The starting design is a nanobody modelled against a bacterial HTH LytTR-type domain-containing protein.

Target: MGNVLDIPRAPVTTVTGLRPRVHRRPRVSRVVARRNKSLVFLDPKKIWAFEAADRLTFVHSREGRFAIDLSLAAIEASFGRALFRVHRNWVVNLAYVKELERVMGGTSLTIGGDLERGEQTIRAPVSHDRAKALRNVLLKNATGLRNL

Starting nanobody: QVQLVESGGGLVQAGGSLRLSCAVSGRTFVFTNVGWFRQAPGKEREFVATINIDKGTTLYADSVKGRFTISRDTAKNMVFLQMNSLKIEDTALYYCAVSRYTITSTANVDRFYSYWGQGTQVTVSS

Predicted starting complex, target first:
Amino acid sequence: MGNVLDIPRAPVTTVTGLRPRVHRRPRVSRVVARRNKSLVFLDPKKIWAFEAADRLTFVHSREGRFAIDLSLAAIEASFGRALFRVHRNWVVNLAYVKELERVMGGTSLTIGGDLERGEQTIRAPVSHDRAKALRNVLLKNATGLRNL
Amino acid sequence: QVQLVESGGGLVQAGGSLRLSCAVSGRTFVFTNVGWFRQAPGKEREFVATINIDKGTTLYADSVKGRFTISRDTAKNMVFLQMNSLKIEDTALYYCAVSRYTITSTANVDRFYSYWGQGTQVTVSS
């Protein structure tokens, strides 16, 4: 499942003691994040969600959370339709949504690995005003149950 | 917005027992796991045990299996660590912590926990 989080880039002309070569740069294929004092390079296709917390933005994946310098608004503007804003503080990758549940206190979304295999997941809140839109997006072209 | 308060620490002889409590309050509905960690003087913090709040599934560090039991009271938003057959090497500051992640492995697990208590001291004497 290939949800690519690309940022368009201008072409780059390189000059290194030889005639300049014009080459087409691929779209950005990595997300660079921080954990403590190290840089972490993440495959956009494996990102589960983005969270705004504590004046920072975090990316969530199987390996945990990491800080990045983009706002949620910038993330939404730069990446494709696989991302969906579920809460003012959360943008999720729809490819990794596993369960939508109404619980006491609100609507909860489970994101991540395979539930049947007991793989790791993360839980995110869905704001009240986004729940219907999220349900509609998740159920579009879906099968299995009737009259949802 | 989340508060964690540990209690139940103290001084106990080797072979004895203690029961730690962790009260979790605030916006709790998005957390899936509550865990216990410990840190002895001069050592790195280490994982002790975790429980999935919804499923009741538990994981333990090898060093405490068979001696410690983690449990929950979901109605009161409390998690407990029953520590039996205590050894001198169990002496540490014990912390509870909460995670939005389901916890499926004990390796490098502390990075999945977002909020931490202040800790409660456990001292085991010979």

Numbering runs sequentially along each chain, without an antibody scheme. All structures and binding effects here are predictions from modelled interfaces, not measurements.

The binder's CDR3 lies along the target strand T121–R123, with R100 and T102 hydrogen bonding to its backbone. Between them, binder Y101 sits among target W48, H60, G64 and I122, while binder R111 and F112 meet the loop around target E63. In CDR1, F29 and V30 rest on target P125, and T32 on target R123, which also forms a salt bridge with D54 of CDR2. Each trial makes a substitution in the working design, the best so far, and is compared with it.

## Trial 1: R111P

R111P is predicted to reduce affinity. Binder R111 in CDR3 lies against target E63, close to the like charge of target R35. With proline, no reliable pose emerges. Proline restricts the backbone and lacks an amide hydrogen, so it may distort the loop.

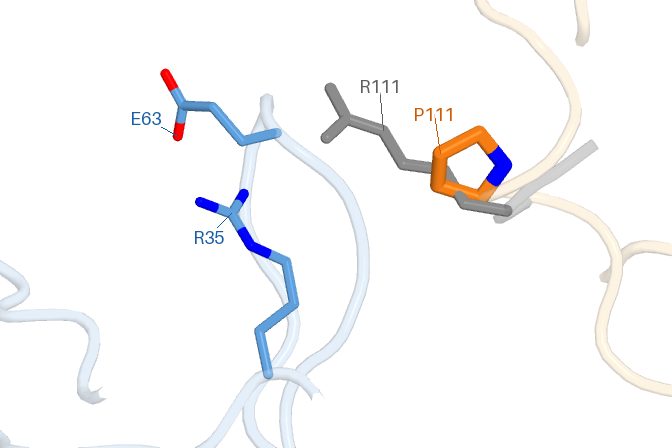
R111P near target R35 and E63, with the old side chain gray, the new one orange and target residues blue. The close-ups each come from a single predicted structure, whose polar contacts are dashed; the text follows the consensus of the predictions, so the two can differ.

## Trial 2: Y101T

Our calculations indicate that Y101T strongly disfavors complex formation. The binder's tyrosine packs against target W48, G64, Q120 and I122, and hydrogen bonds to H60 and the G64 backbone. The threonine variant cannot be placed with confidence. Threonine has a hydroxyl, but is probably too short to fill this pocket or reach those partners.

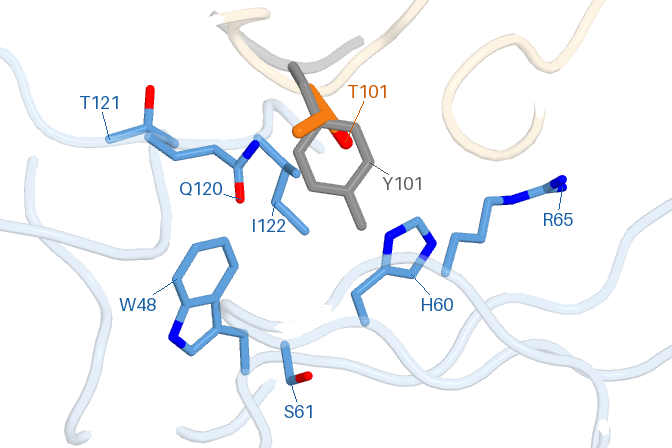
Y101T with target W48, H60, Q120 and I122.

## Trial 3: R111M

The R111M variant is expected to bind about as strongly as the working design. Methionine gives up the contact with target E63 and rests against target R35, without arginine's charge repulsion. The loss and the relief may offset each other, and R111 stays.

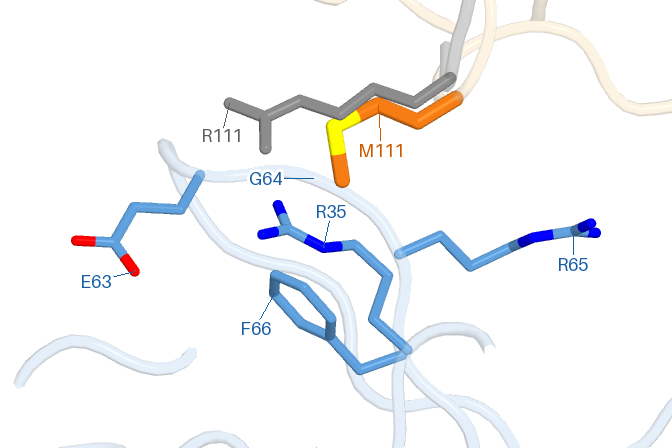
R111M beside target R35 and E63.

## Trial 4: Y101F

Introduced into this binder, Y101F is a large predicted setback, leaving no dependable pose. Phenylalanine keeps the ring and removes only the hydroxyl. This suggests that the pocket needs tyrosine's hydrogen bonding, to target H60 and the nearby backbone, as well as its aromatic bulk.

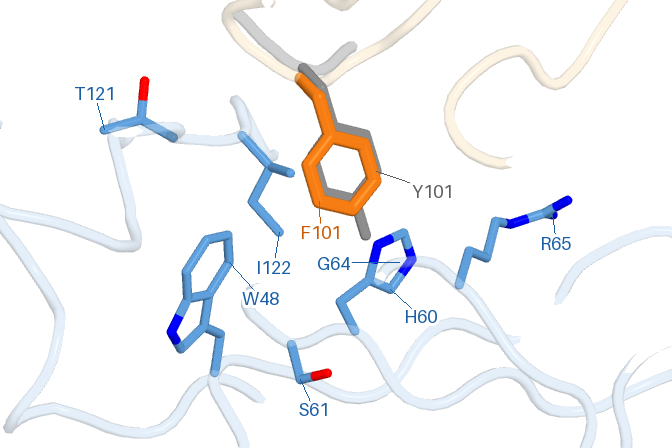
Y101F among target W48, H60, G64 and I122.

## Trial 5: R100N

Under R100N, the interface is expected to become much stronger. Asparagine loses arginine's packing on target W90, but keeps the contact with I122 and the hydrogen bonds to the R123 backbone. Binder R111 also gains a backbone hydrogen bond with target R65. A smaller, neutral residue may sit more easily on a surface that already carries R65 and R123. R100N enters the working design.

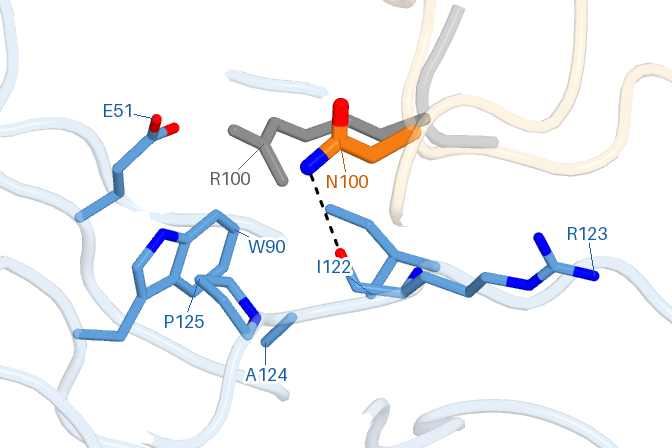
R100N with target W90, I122 and R123.

## Trial 6: S114G

S114G is computed to be affinity-neutral. Binder S114 in CDR3 hydrogen bonds to target R65 and packs against it, whereas glycine only grazes it. Meanwhile, binder R27 gains a salt bridge and binder Y115 a hydrogen bond, both with target E51, which may compensate. Serine is retained.

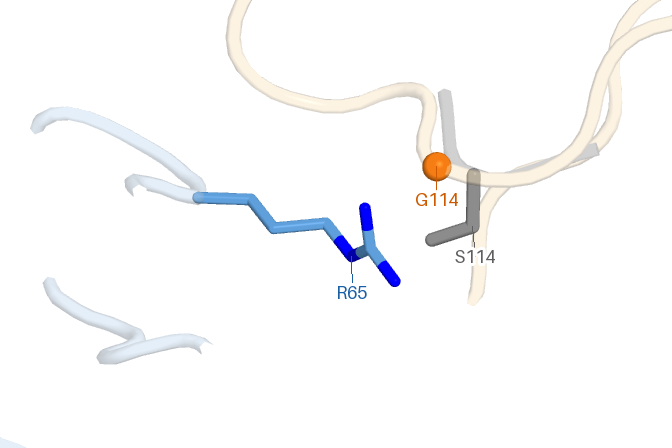
S114G next to target R65.

## Trial 7: T102R

By our calculations, T102R is neutral toward complex formation. Arginine keeps the backbone pairing with target T121 and reaches G118, but loses threonine's other hydrogen bonds, to T121 and Q120. Binder T32 also leaves target R123. The backbone pairing, which both residues supply, may be what matters most here. T102 stays.

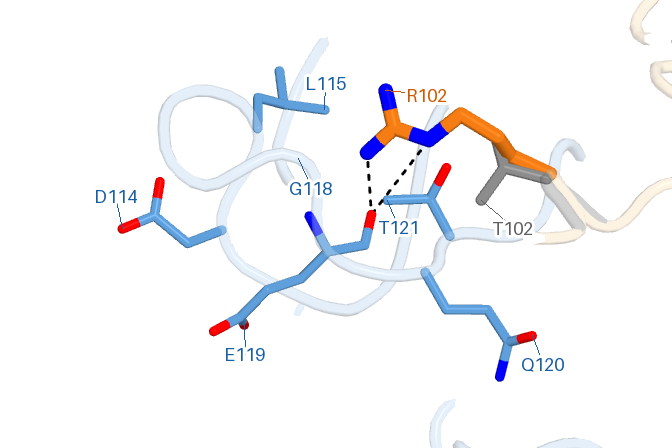
T102R alongside target G118, Q120 and T121.

## Trial 8: T32Q

The T32Q variant is predicted to bind more strongly. In CDR1, threonine only packs against target R123. Glutamine keeps that contact and hydrogen bonds to both the side chain and the backbone of target T121, while binder R111 picks up target F66. The longer reach of the amide plausibly explains the gain, and T32Q is carried forward.

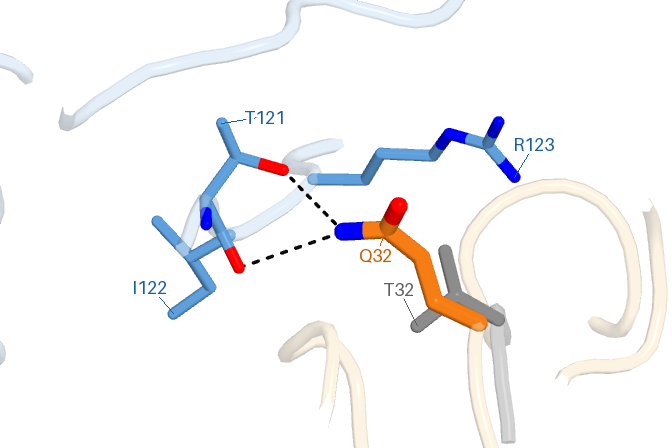
T32Q with target T121, I122 and R123.

## Trial 9: R111N

In this binder, R111N is predicted to be a neutral change. Asparagine preserves the backbone pairing with target R65 and the packing on F66. It drops a hydrogen bond to the target E63 backbone, but also the repulsion from R35. As with methionine, the charge seems dispensable at this stage, though removing it earns nothing. R111 remains.

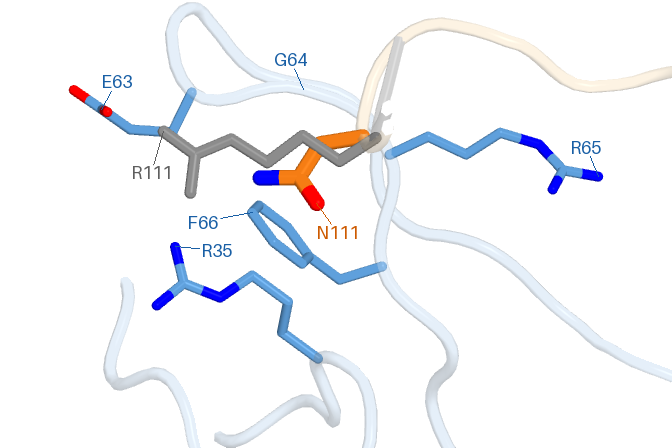
R111N near target R35, E63, R65 and F66.

## Trial 10: F29Y

With F29Y, the modelled interface becomes neither stronger nor weaker. Binder F29 lies on target V103, G105, G106 and P125. Tyrosine keeps these contacts and adds T107, and binder R111 forms a salt bridge with target E63. The new hydroxyl finds no hydrogen-bond partner, which may be why little changes. F29 is kept.

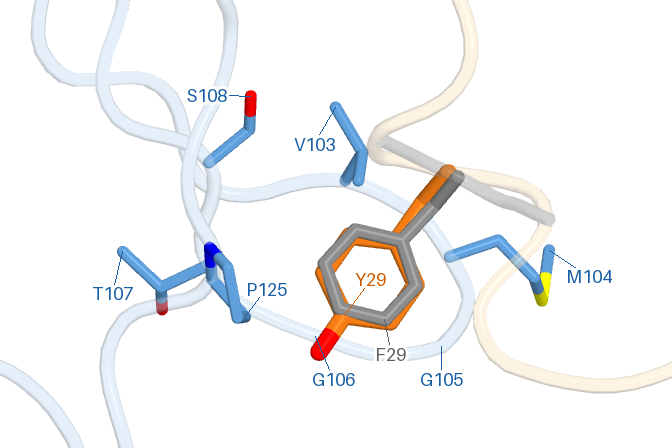
F29Y against target V103, G105, G106, T107 and P125.

## Trial 11: N100Q

N100Q is predicted to enhance affinity. One methylene longer, glutamine leaves target I122 and the R123 backbone to hydrogen bond with target E51 and R65. An amide suits this oppositely charged pair because it can both donate and accept.

CDR1 shifts too. Binder F29 moves off target V103, G105 and G106 to pack on R123 and bond to it through its own backbone, while binder R27 approaches the like charge of target R65. The gain may reflect this whole rearrangement. N100Q joins the working design.

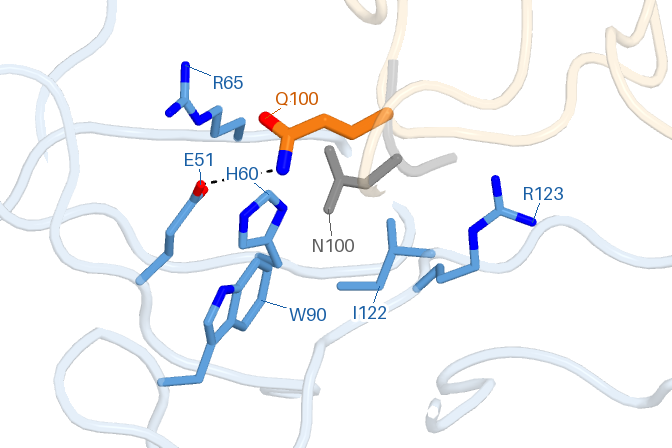
N100Q with target E51, R65, I122 and R123.

## Trial 12: Y115V

The calculations indicate that Y115V strongly disfavors the complex. Binder Y115, at the end of CDR3, packs on the target's D54 and hydrogen bonds to it and to R65. Valine, short and nonpolar, holds no lasting contact. Binder F29 also slips from target R123 back to V103, G105 and G106, suggesting that the tyrosine helps hold the whole pose.

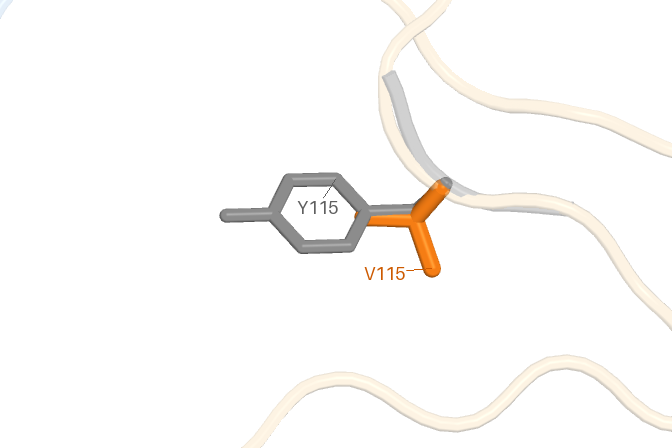
Y115V, with the previous binder superimposed on the new pose.

## Trial 13: Y101L

The Y101L variant is expected to bind far less strongly. In the working design, tyrosine packs on target W48, G64 and I122 and hydrogen bonds to H60 and the backbones of S61 and G64. Leucine yields no trustworthy pose. Together with threonine and phenylalanine, it implies that neither a hydroxyl nor hydrophobic bulk is enough alone.

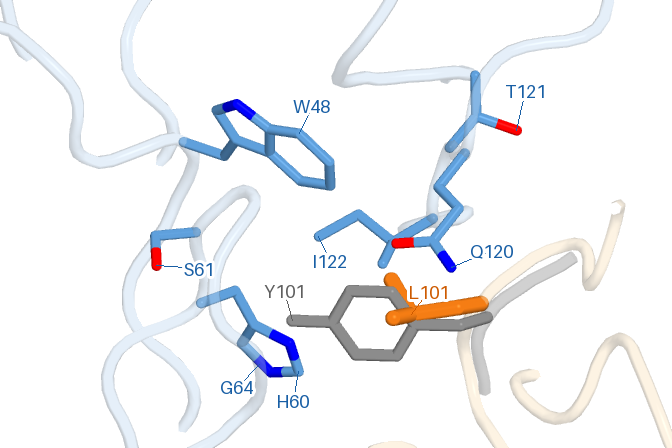
Y101L among target W48, H60, S61, G64 and I122.

## Trial 14: Y115D

Introduced here, Y115D is a predicted setback. Aspartate might seem a match for target R65, but it is short and carries the same charge as the target's D54. It makes no stable contact, and binder F29 falls back as it does with valine. Both results point to a need for tyrosine's reach, though the contacts do not explain why aspartate costs less.

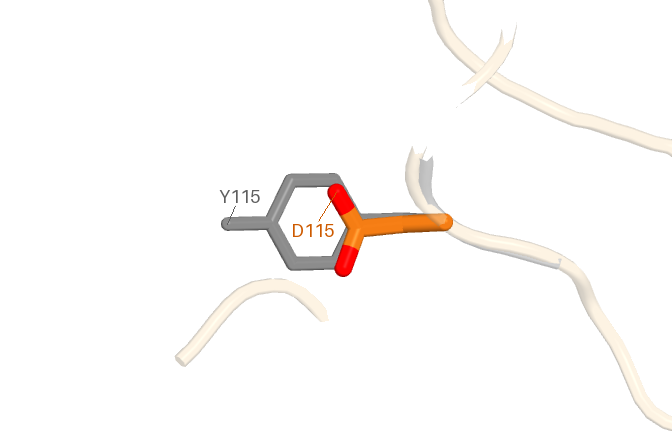
Y115D, with the previous binder overlaid on the new pose.

## Trial 15: R111W

Under R111W, the interface is expected to weaken. Binder R111 now has a salt bridge with target E63 and a backbone hydrogen bond to target R35. Tryptophan merely packs on R35, and binder F29 again loses target R123. Since methionine and asparagine are tolerated in earlier backgrounds, the cause could be tryptophan's bulk or a greater reliance on the salt bridge in this pose.

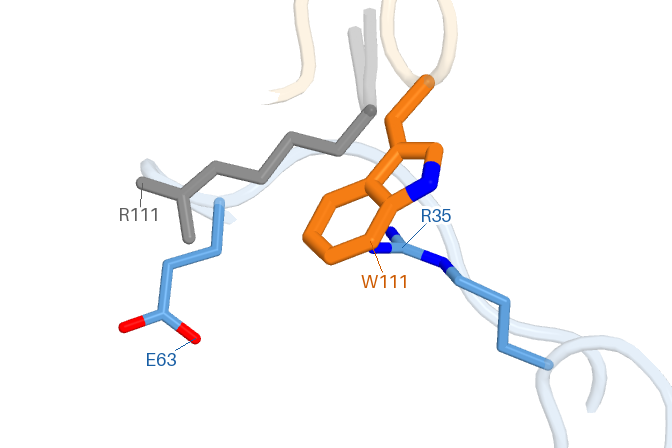
R111W beside target R35 and E63.

## What the target asks of a binder

The best design comes from trial 11. It carries T32Q+R100Q relative to the start and is predicted to bind much more strongly, with a confidently modelled interface.

Final nanobody: QVQLVESGGGLVQAGGSLRLSCAVSGRTFVFQNVGWFRQAPGKEREFVATINIDKGTTLYADSVKGRFTISRDTAKNMVFLQMNSLKIEDTALYYCAVSQYTITSTANVDRFYSYWGQGTQVTVSS

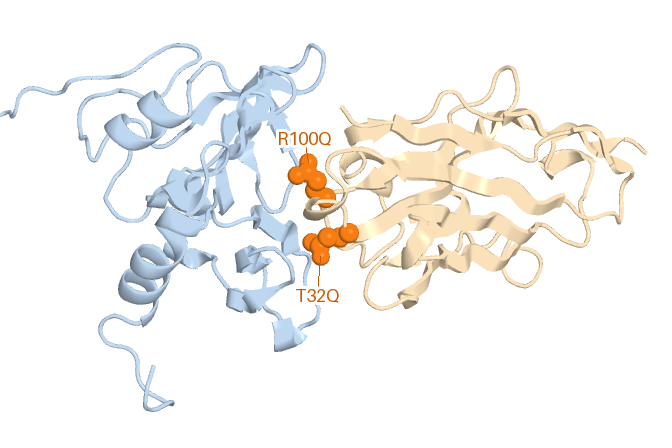
The final complex, with the target pale blue, the binder pale orange and the side chains that differ from the start as orange spheres.

The predictions favor two tyrosine anchors on the binder: Y101 in the pocket formed by target W48, H60, G64 and I122, and Y115 against target D54 and R65. They also favor neutral amides with enough reach, Q100 to meet target E51 and R65, and Q32 to meet target T121. Along the target strand, binder T102 pairs with the T121 backbone, while binder F29, F31 and D54 hold target R123.

There is more latitude at binder 29, 102 and 114, where tyrosine, arginine and glycine respectively are predicted to be neutral, and at 111 for methionine or asparagine, although all were tried before Q100 shifted the pose. The predictions argue against arginine at 100, proline or tryptophan at 111, shortening either anchor, and removing the hydroxyl of Y101.